# Antibody Fv variants against an SseB N-terminal domain protein

The starting design is an antibody Fv that sits across a loop and strand of its target, an SseB protein N-terminal domain-containing protein from Streptosporangiaceae, and reaches over to a nearby helix.

Target sequence: MSDIPLFVPIRIGASFLSLRLFRTPSGTRTAVAFSSSARLAEVLGAEQPWTRISEPGLRGLLQDLGVVGVVVDPTVTPVQRVA

Starting design: VH: QVQLVQSGAEVKKPGSSVKVSCKASGYIYTAYVDHWVRQAPGQGLEWIGYILPFIDRTEYNQKFKDKATITADESTNTAYMELSSLRSEDTAVYYCARSFSHRDYWGQGTLVTVSS VL: DIQMTQSPSTLSASVGDRVTITCSASSSIYYLHWYQQKPGKAPKLLIYTTDNLMSGVPARFSGSGSGTEFTLTISSLQPDDFATYYCHQDGKLPLTFGQGTKVEVK

Computed backbone of the complex, before any changes:
């Protein structure tokens, strides 16, 4: 059981907020999550907006989006999602 | 698990104001959009505006910008909408809805009846 | 403002029927969603971004379309499906809904 939050990058539109998704080298969509906002900023940049989310909350959201995986605390810049 | 609970029905006289509350429970994100939508009796859905507390942004449908004031209290996880200068055509059910990434949650609605 | 026009406004149907509801936007949109509403209840999101079913929505519901023309289809109408359906766009301000399509018992 985890009360420890995850930090996930988001996209801010004019009328909505959404989870920022990435593509793996194989072309599969994936989420990226971080154990701290500092780690998120280190990998994705200080200007990347983010939110906190529980692991069960993230899992539920990813199911609705058809996303099969999540990478926690990547050490390199992940492959960017093509618009 | 996420629940939005709105304040109870109101009966108001023309010219008065009303403030509707929308308290969220079970929601743990710091980013979300709280929308307000109305539905007059027998009519469709009409977007009033939203508040995005994360970046302190509020946007209104032009139709309602002099009618509605949307605010939020993040410490109590509660959004508010105040309607001023009420008229009989403001009689409607008012909904709050919270969204993130196409996942939304709706309050039960608050009936505001404006009659003399 | 983006005008959303649904057709038909009212539809009489029987259990087992294939039901098709259309939504026309006054200009091209991408973020088109479908809601179901029953009397006395808040709207419920069925389909987001044209054709993605929300978790728990029966497979008999489907969506299609692009640009200015979108369709909600119920392949075999069930008793639980008598309701009013709204299309909604949230990509451009102000957010807009279609006027609704009431699906009622024939």

Numbering is sequential along each chain. Heavy-chain CDR-H3 lies against the strand: Phe100 rests among target Ile10, Leu17, Ser18 and Leu61, Ser101 pairs its backbone with that of target Leu17, and Arg103 forms a salt bridge to target Asp64 on the helix. CDR-H1, CDR-H2 and the light chain surround the target loop from Gly13 to Phe16.

Every structure and binding verdict here comes from computation, not from experiment. Each mutant is made from and compared with the template, the best design so far, which at first is the starting design.

1. Heavy-chain Ala31 to Thr and Ser101 to Ala together reduce predicted binding. Thr31 still touches target Thr51, and Ala101 keeps the backbone pairing with target Leu17 but, lacking a hydroxyl, loses the hydrogen bond to the target Leu19 backbone. Heavy-chain Thr30 also loses its bond to target Thr51. These losses may outweigh new light-chain bonds to target Arg29 and Asp64, though neither mutation can be singled out.

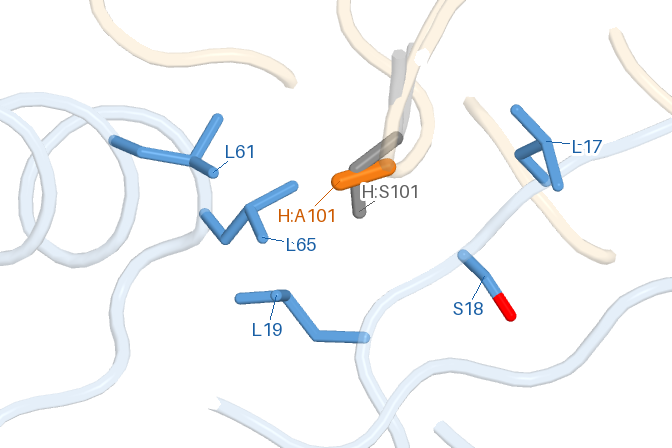
Heavy-chain Ser101 to Ala, with the old side chain in gray, the new one in orange, and target Leu17, Ser18, Leu19, Leu61 and Leu65 in blue. Only one of the repeated predictions is pictured each time, with dashes for its possible hydrogen bonds; only those that persist from model to model count as bonds in the text.

2. With heavy-chain Tyr29 to Asp and Phe100 to Met, predicted binding is essentially unchanged. Met100 stays on target Leu17 and Ser18 but gives up Ile10 and Leu61. Asp29 remains against target Ile53 and adds a hydrogen bond to the target Ser54 backbone. Methionine plausibly keeps enough hydrophobic character for this site, although gains elsewhere could mask a cost. Neither mutation is kept.

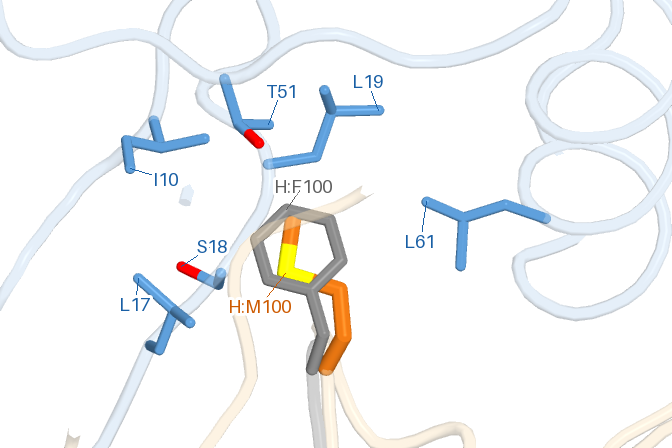
Heavy-chain Phe100 to Met among target Ile10, Leu17, Ser18 and Leu61.

3. Heavy-chain Val33 to Leu is about level with the template by the score. Both aliphatic side chains lie against target Phe16 and Leu17. Heavy-chain His102 gains a hydrogen bond to target Asp64 while heavy-chain Ser101 loses its bond to target Leu19, which suggests an even trade. The template keeps valine.

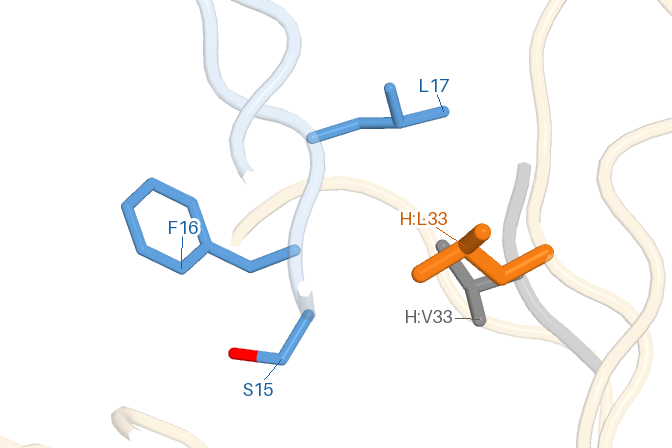
Heavy-chain Val33 to Leu beside target Ser15, Phe16 and Leu17.

4. The mutant with heavy-chain Tyr29 to Leu and Ser101 to Phe is far less likely to bind, by the model. In the template, Tyr29 touches target Ile53, and Ser101 is held close to the target strand. The mutant cannot be placed reliably, so its contacts are unknown. A ring at 101 might crowd the strand, but this pair alone cannot establish that.

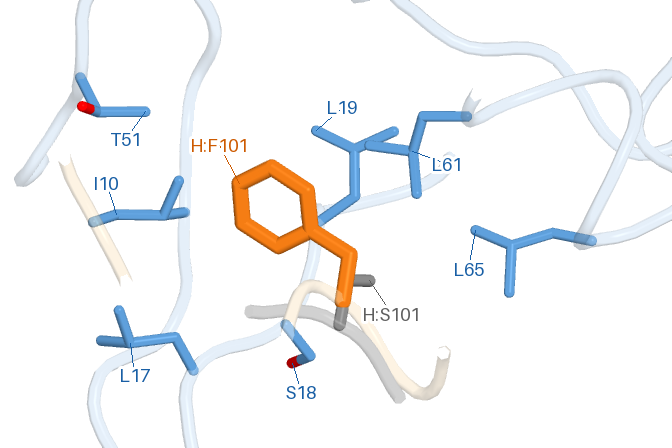
Heavy-chain Ser101 to Phe near target Leu17, Ser18, Leu19 and Leu61.

5. Heavy-chain Phe100 to Lys is predicted to weaken binding sharply, and no dependable complex emerges. The original ring is surrounded by target Ile10, Leu17 and Leu61. Lysine would probably bury a charge there with nothing to balance it.

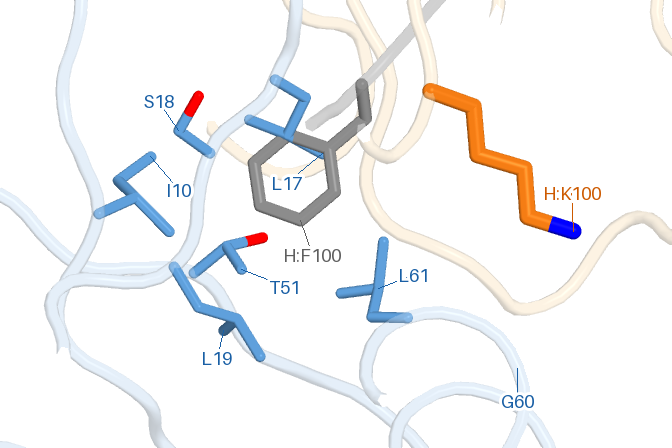
Heavy-chain Phe100 to Lys with target Ile10, Leu17, Leu19 and Leu61.

6. Changing heavy-chain Ser101 to Lys greatly reduces predicted binding and leaves the Fv's placement uncertain. Serine bonds to the target backbone at Leu17 and Leu19, right next to target Leu61. A charged amine is likely a poor match for these leucine-rich surroundings.

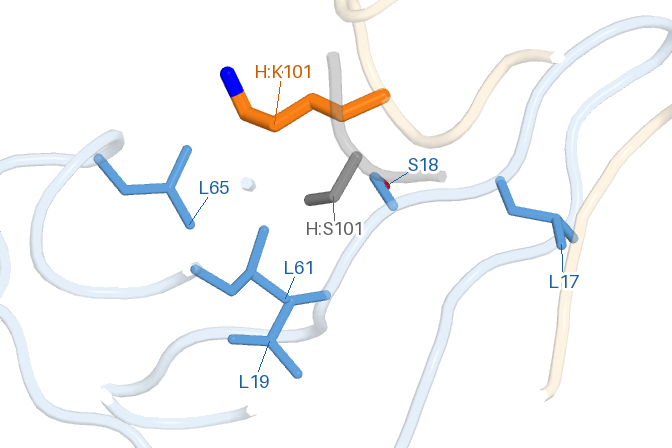
Heavy-chain Ser101 to Lys beside target Leu17, Leu19, Leu61 and Leu65.

7. Heavy-chain Ala31 to Leu with light-chain Leu93 to Tyr is far inferior by the score. In the template, Ala31 sits against target Thr51, while Leu93 only grazes target Ala14 and Ser15. Both mutations add bulk and either could crowd the interface, but with no trustworthy structure the cause stays open.

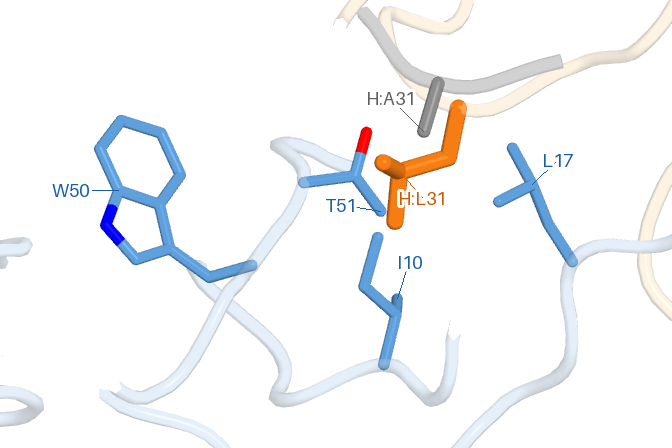
Heavy-chain Ala31 to Leu, with the mutant overlaid on the template's pose, near target Trp50 and Thr51.

8. Heavy-chain Tyr29 to Leu and Phe54 to Tyr leave predicted binding about where it was. Leu29 preserves the contact with target Ile53, so that contact does not need a ring. Position 54 exchanges packing against target Ile10 for a hydrogen bond to the target Trp50 backbone, apparently of similar worth. The template is retained.

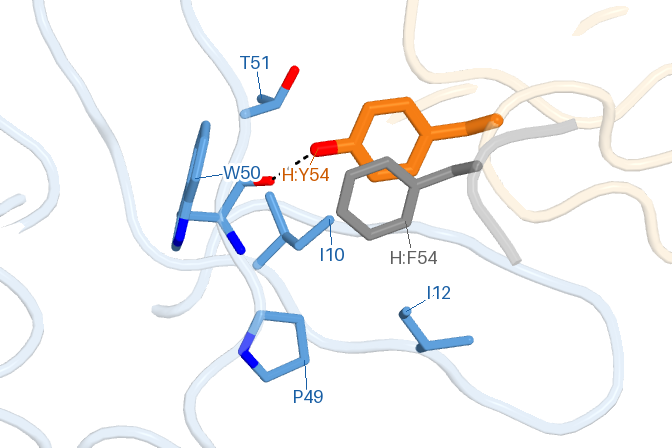
Heavy-chain Phe54 to Tyr near target Ile10, Ile12, Trp50 and Thr51.

9. Combining heavy-chain Thr30 to Trp with Phe100 to Asp is predicted to weaken binding severely. No convincing arrangement is found. The pair replaces both the threonine that bonds to target Thr51 and the ring that covers target Ile10, Leu17 and Leu61. A carboxylate in that hydrophobic patch is a likely problem, by analogy with mutant 5, but the tryptophan may contribute.

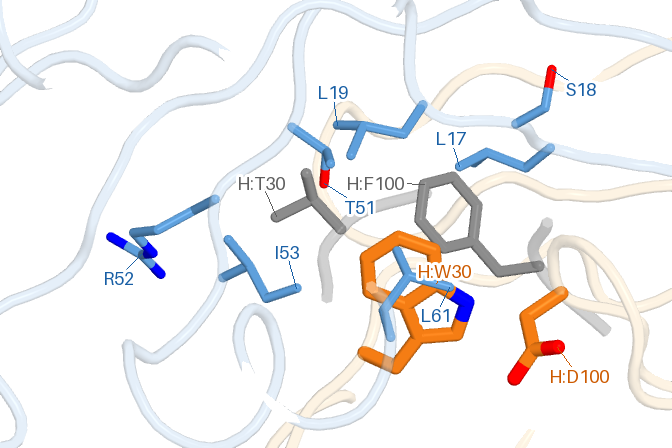
Heavy-chain Phe100 to Asp and Thr30 to Trp with target Leu17, Thr51, Arg52, Ile53 and Leu61.

10. Heavy-chain Phe100 to Gln makes the Fv much less likely to bind, by the model, and its position on the target is unresolved. Glutamine is neutral and close in size to the methionine tolerated in mutant 2. Polarity even without charge therefore seems unwelcome among target Ile10, Leu17 and Leu61.

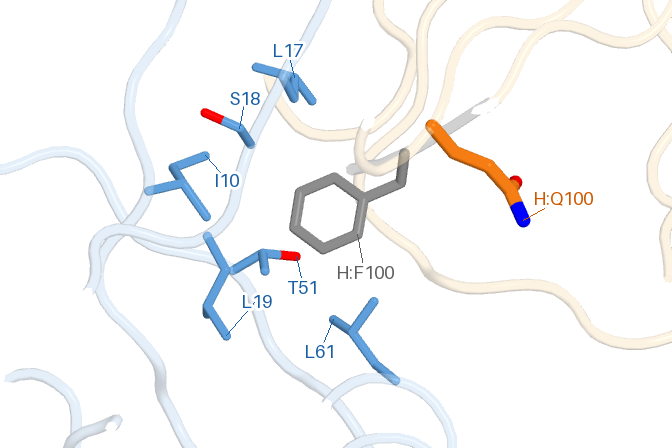
Heavy-chain Phe100 to Gln among target Ile10, Leu17, Leu19 and Leu61.

11. With heavy-chain Ser101 to Phe alone, predicted binding is greatly reduced, and the complex is too uncertain to interpret. This mutation is thus enough to account for mutant 4. A rigid ring probably cannot fit beside target Ser18 and Leu61 while the backbone stays paired with target Leu17.

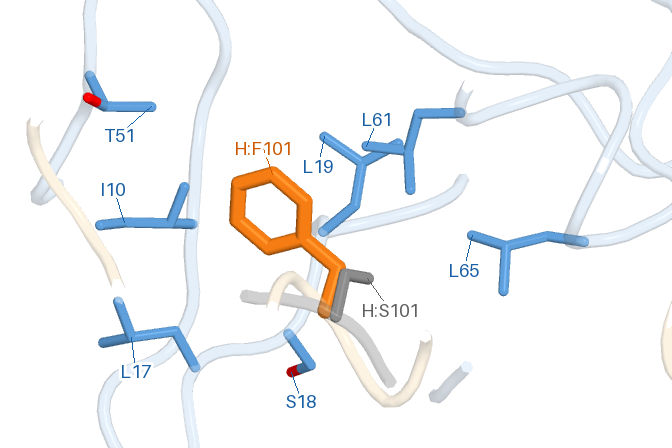
Heavy-chain Ser101 to Phe with target Leu17, Ser18, Leu61 and Leu65.

12. Heavy-chain Tyr29 to Trp plus Ser101 to Tyr is far inferior by the score, with no reliable binding geometry. Tyrosine has a hydroxyl, but carries it on a ring, presumably too far out to reproduce serine's bond to target Leu19. The result resembles that for phenylalanine at 101, although the effect of Trp29 beside target Ile53 cannot be separated.

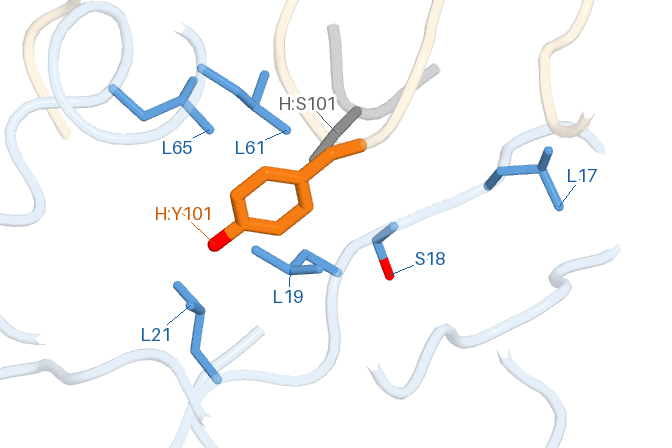
Heavy-chain Ser101 to Tyr near target Leu17, Leu19, Leu21 and Leu61.

13. Heavy-chain Ser101 to Met makes no appreciable difference to predicted binding. Met101 keeps the backbone pairing with target Leu17, loses the hydrogen bond to target Leu19, and lies against target Ser18, Leu19 and Leu65. Size alone is evidently not the limit: a flexible, nonpolar chain seems able to settle among the leucines and repay the lost bond. Serine stays in the template.

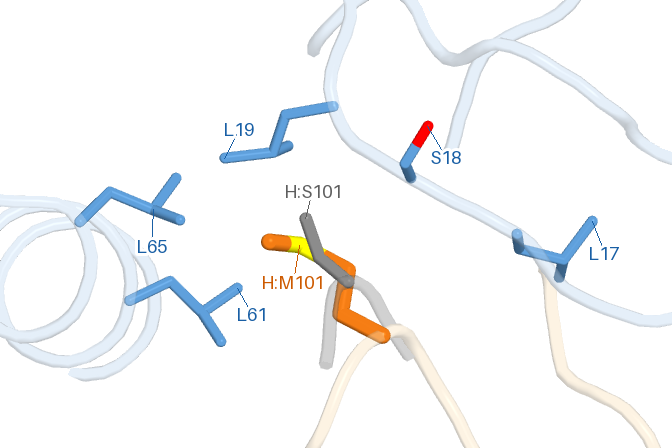
Heavy-chain Ser101 to Met beside target Leu17, Ser18, Leu19 and Leu65.

14. Heavy-chain Ile28 to Thr with light-chain Tyr31 to Asp is predicted to weaken binding. Ile28 only brushes target Ser54, whereas Tyr31 leans on target Phe16, and neither replacement holds a lasting contact. Losing the aromatic packing is the likelier cause, but the two mutations are not tested apart.

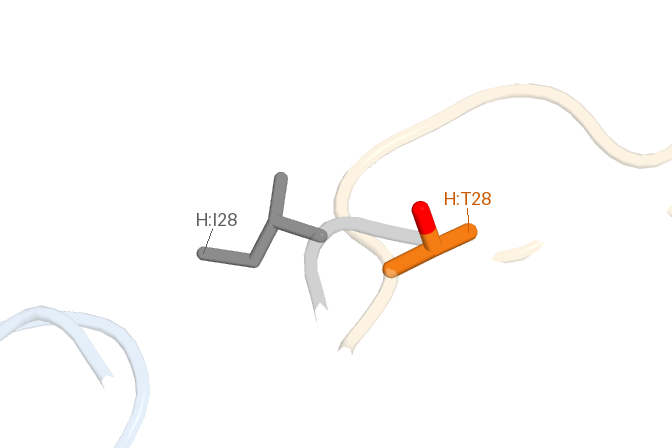
Heavy-chain Ile28 to Thr, with the template overlaid on the mutant's pose and no target residue near enough to draw.

15. Heavy-chain Thr30 to Gln improves predicted binding. The hydrogen bond to target Thr51 gives way to packing against the next residue on that strand, Arg52. Glutamine's greater reach may suit the long arginine side chain, but this exchange does not clearly explain the gain. The mutant becomes the template.

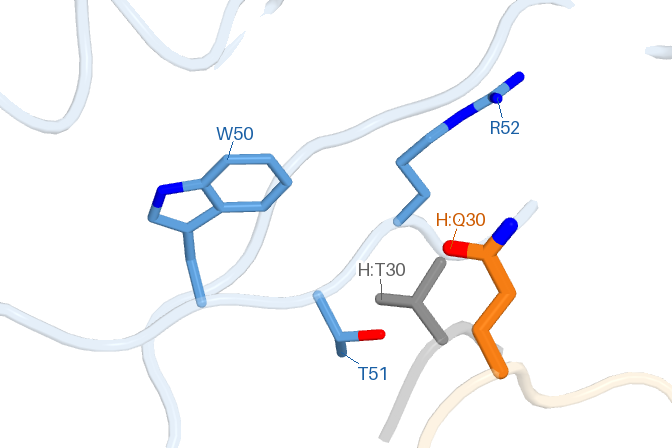
Heavy-chain Thr30 to Gln beside target Trp50, Thr51 and Arg52.

16. Heavy-chain Tyr50 to Arg leaves the Fv far less likely to bind, by the model, and without a credible docked position. Tyr50 lies against target Ala14 and Ser15 and hydrogen-bonds to the Ala14 backbone. Arginine can also donate hydrogen bonds, but it probably loses the ring's fit while bringing a charge to an uncharged loop.

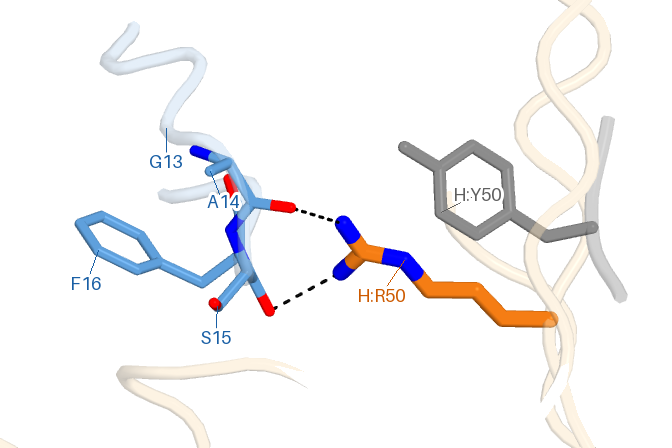
Heavy-chain Tyr50 to Arg near target Gly13, Ala14, Ser15 and Phe16.

17. Heavy-chain His102 to Phe is predicted to strengthen binding. Histidine has no persistent target contact in the template, whereas phenylalanine settles against target Phe16 and Ser18. Heavy-chain Phe100 also reaches target Leu19, and light-chain Tyr48 bonds to target Arg29. The less polar ring plausibly extends the hydrophobic center of the interface. Phe102 joins Gln30 in the template.

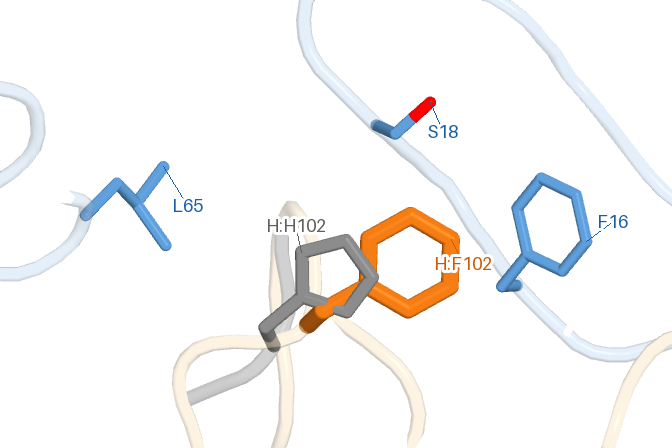
Heavy-chain His102 to Phe with target Phe16, Ser18 and Leu65.

18. Heavy-chain Asp56 to Gly with light-chain Leu95 to Pro is superior by the score. Position 56 has no steady hold on the target in either form, and Pro95 touches target Ser15 as leucine does. Heavy-chain His35 now meets that serine and bonds to its backbone, while heavy-chain Arg57 loses its bond to target Gly13. Glycine and proline both alter backbone preferences, so either could reseat the Fv around the target loop. Both are carried forward.

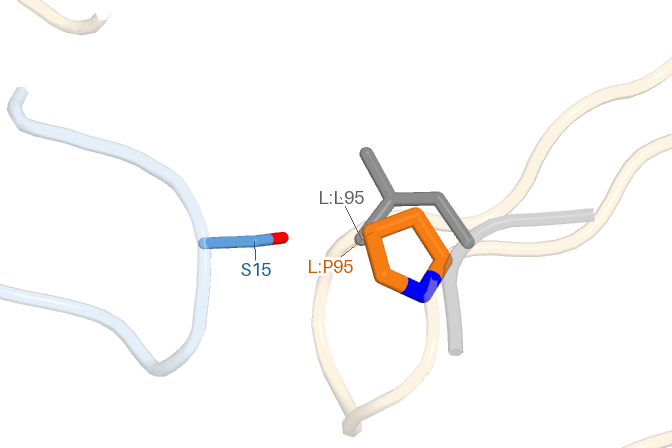
Light-chain Leu95 to Pro beside target Ser15.

Mutant 18 ranks highest in the series and is far superior to the starting design by the score, with a confidently predicted interface. It carries heavy-chain Thr30 to Gln, Asp56 to Gly and His102 to Phe, and light-chain Leu95 to Pro.

Final design: VH: QVQLVQSGAEVKKPGSSVKVSCKASGYIYQAYVDHWVRQAPGQGLEWIGYILPFIGRTEYNQKFKDKATITADESTNTAYMELSSLRSEDTAVYYCARSFSFRDYWGQGTLVTVSS VL: DIQMTQSPSTLSASVGDRVTITCSASSSIYYLHWYQQKPGKAPKLLIYTTDNLMSGVPARFSGSGSGTEFTLTISSLQPDDFATYYCHQDGKLPPTFGQGTKVEVK

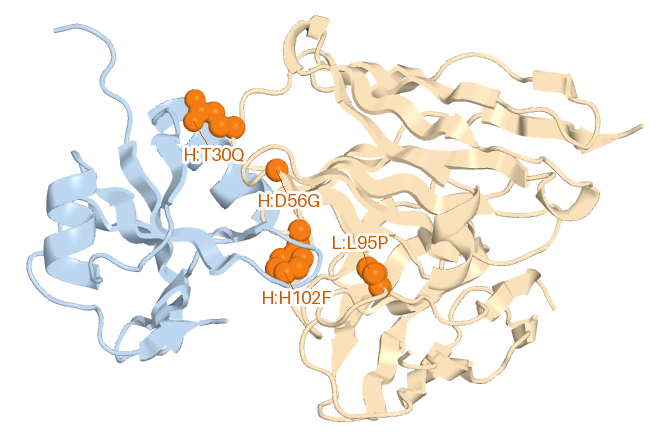
The whole final complex, with the target in pale blue, the Fv in pale orange and the side chains that differ from the start as orange spheres.

Against this target, the predictions favor a CDR-H3 that pairs with the strand at target Leu17 and covers the nonpolar surface around it. Heavy-chain position 100 calls for a hydrophobic side chain, with Phe retained and Met tolerated in a double mutant. Heavy-chain position 101 accepts small, hydrogen-bonding Ser or flexible, nonpolar Met, and 102 does better with Phe against target Phe16 than with His. Heavy-chain Arg103 keeps its salt bridge to target Asp64, though no mutant tests it.

Around that center, the favored design holds the target loop with heavy-chain Tyr50 and His35 and light-chain Tyr31, has Gln at heavy-chain 30, and takes heavy-chain Gly56 and light-chain Pro95 as a pair. Heavy-chain positions 29, 33 and 54 appear to allow some variation.

The predictions argue most strongly against charged or polar side chains at heavy-chain 100, aromatic rings or Lys at heavy-chain 101, and Arg at heavy-chain 50. With less certainty, since the evidence comes from double mutants, they also disfavor removing the ring at light-chain 31 and enlarging heavy-chain 31 and light-chain 93 together.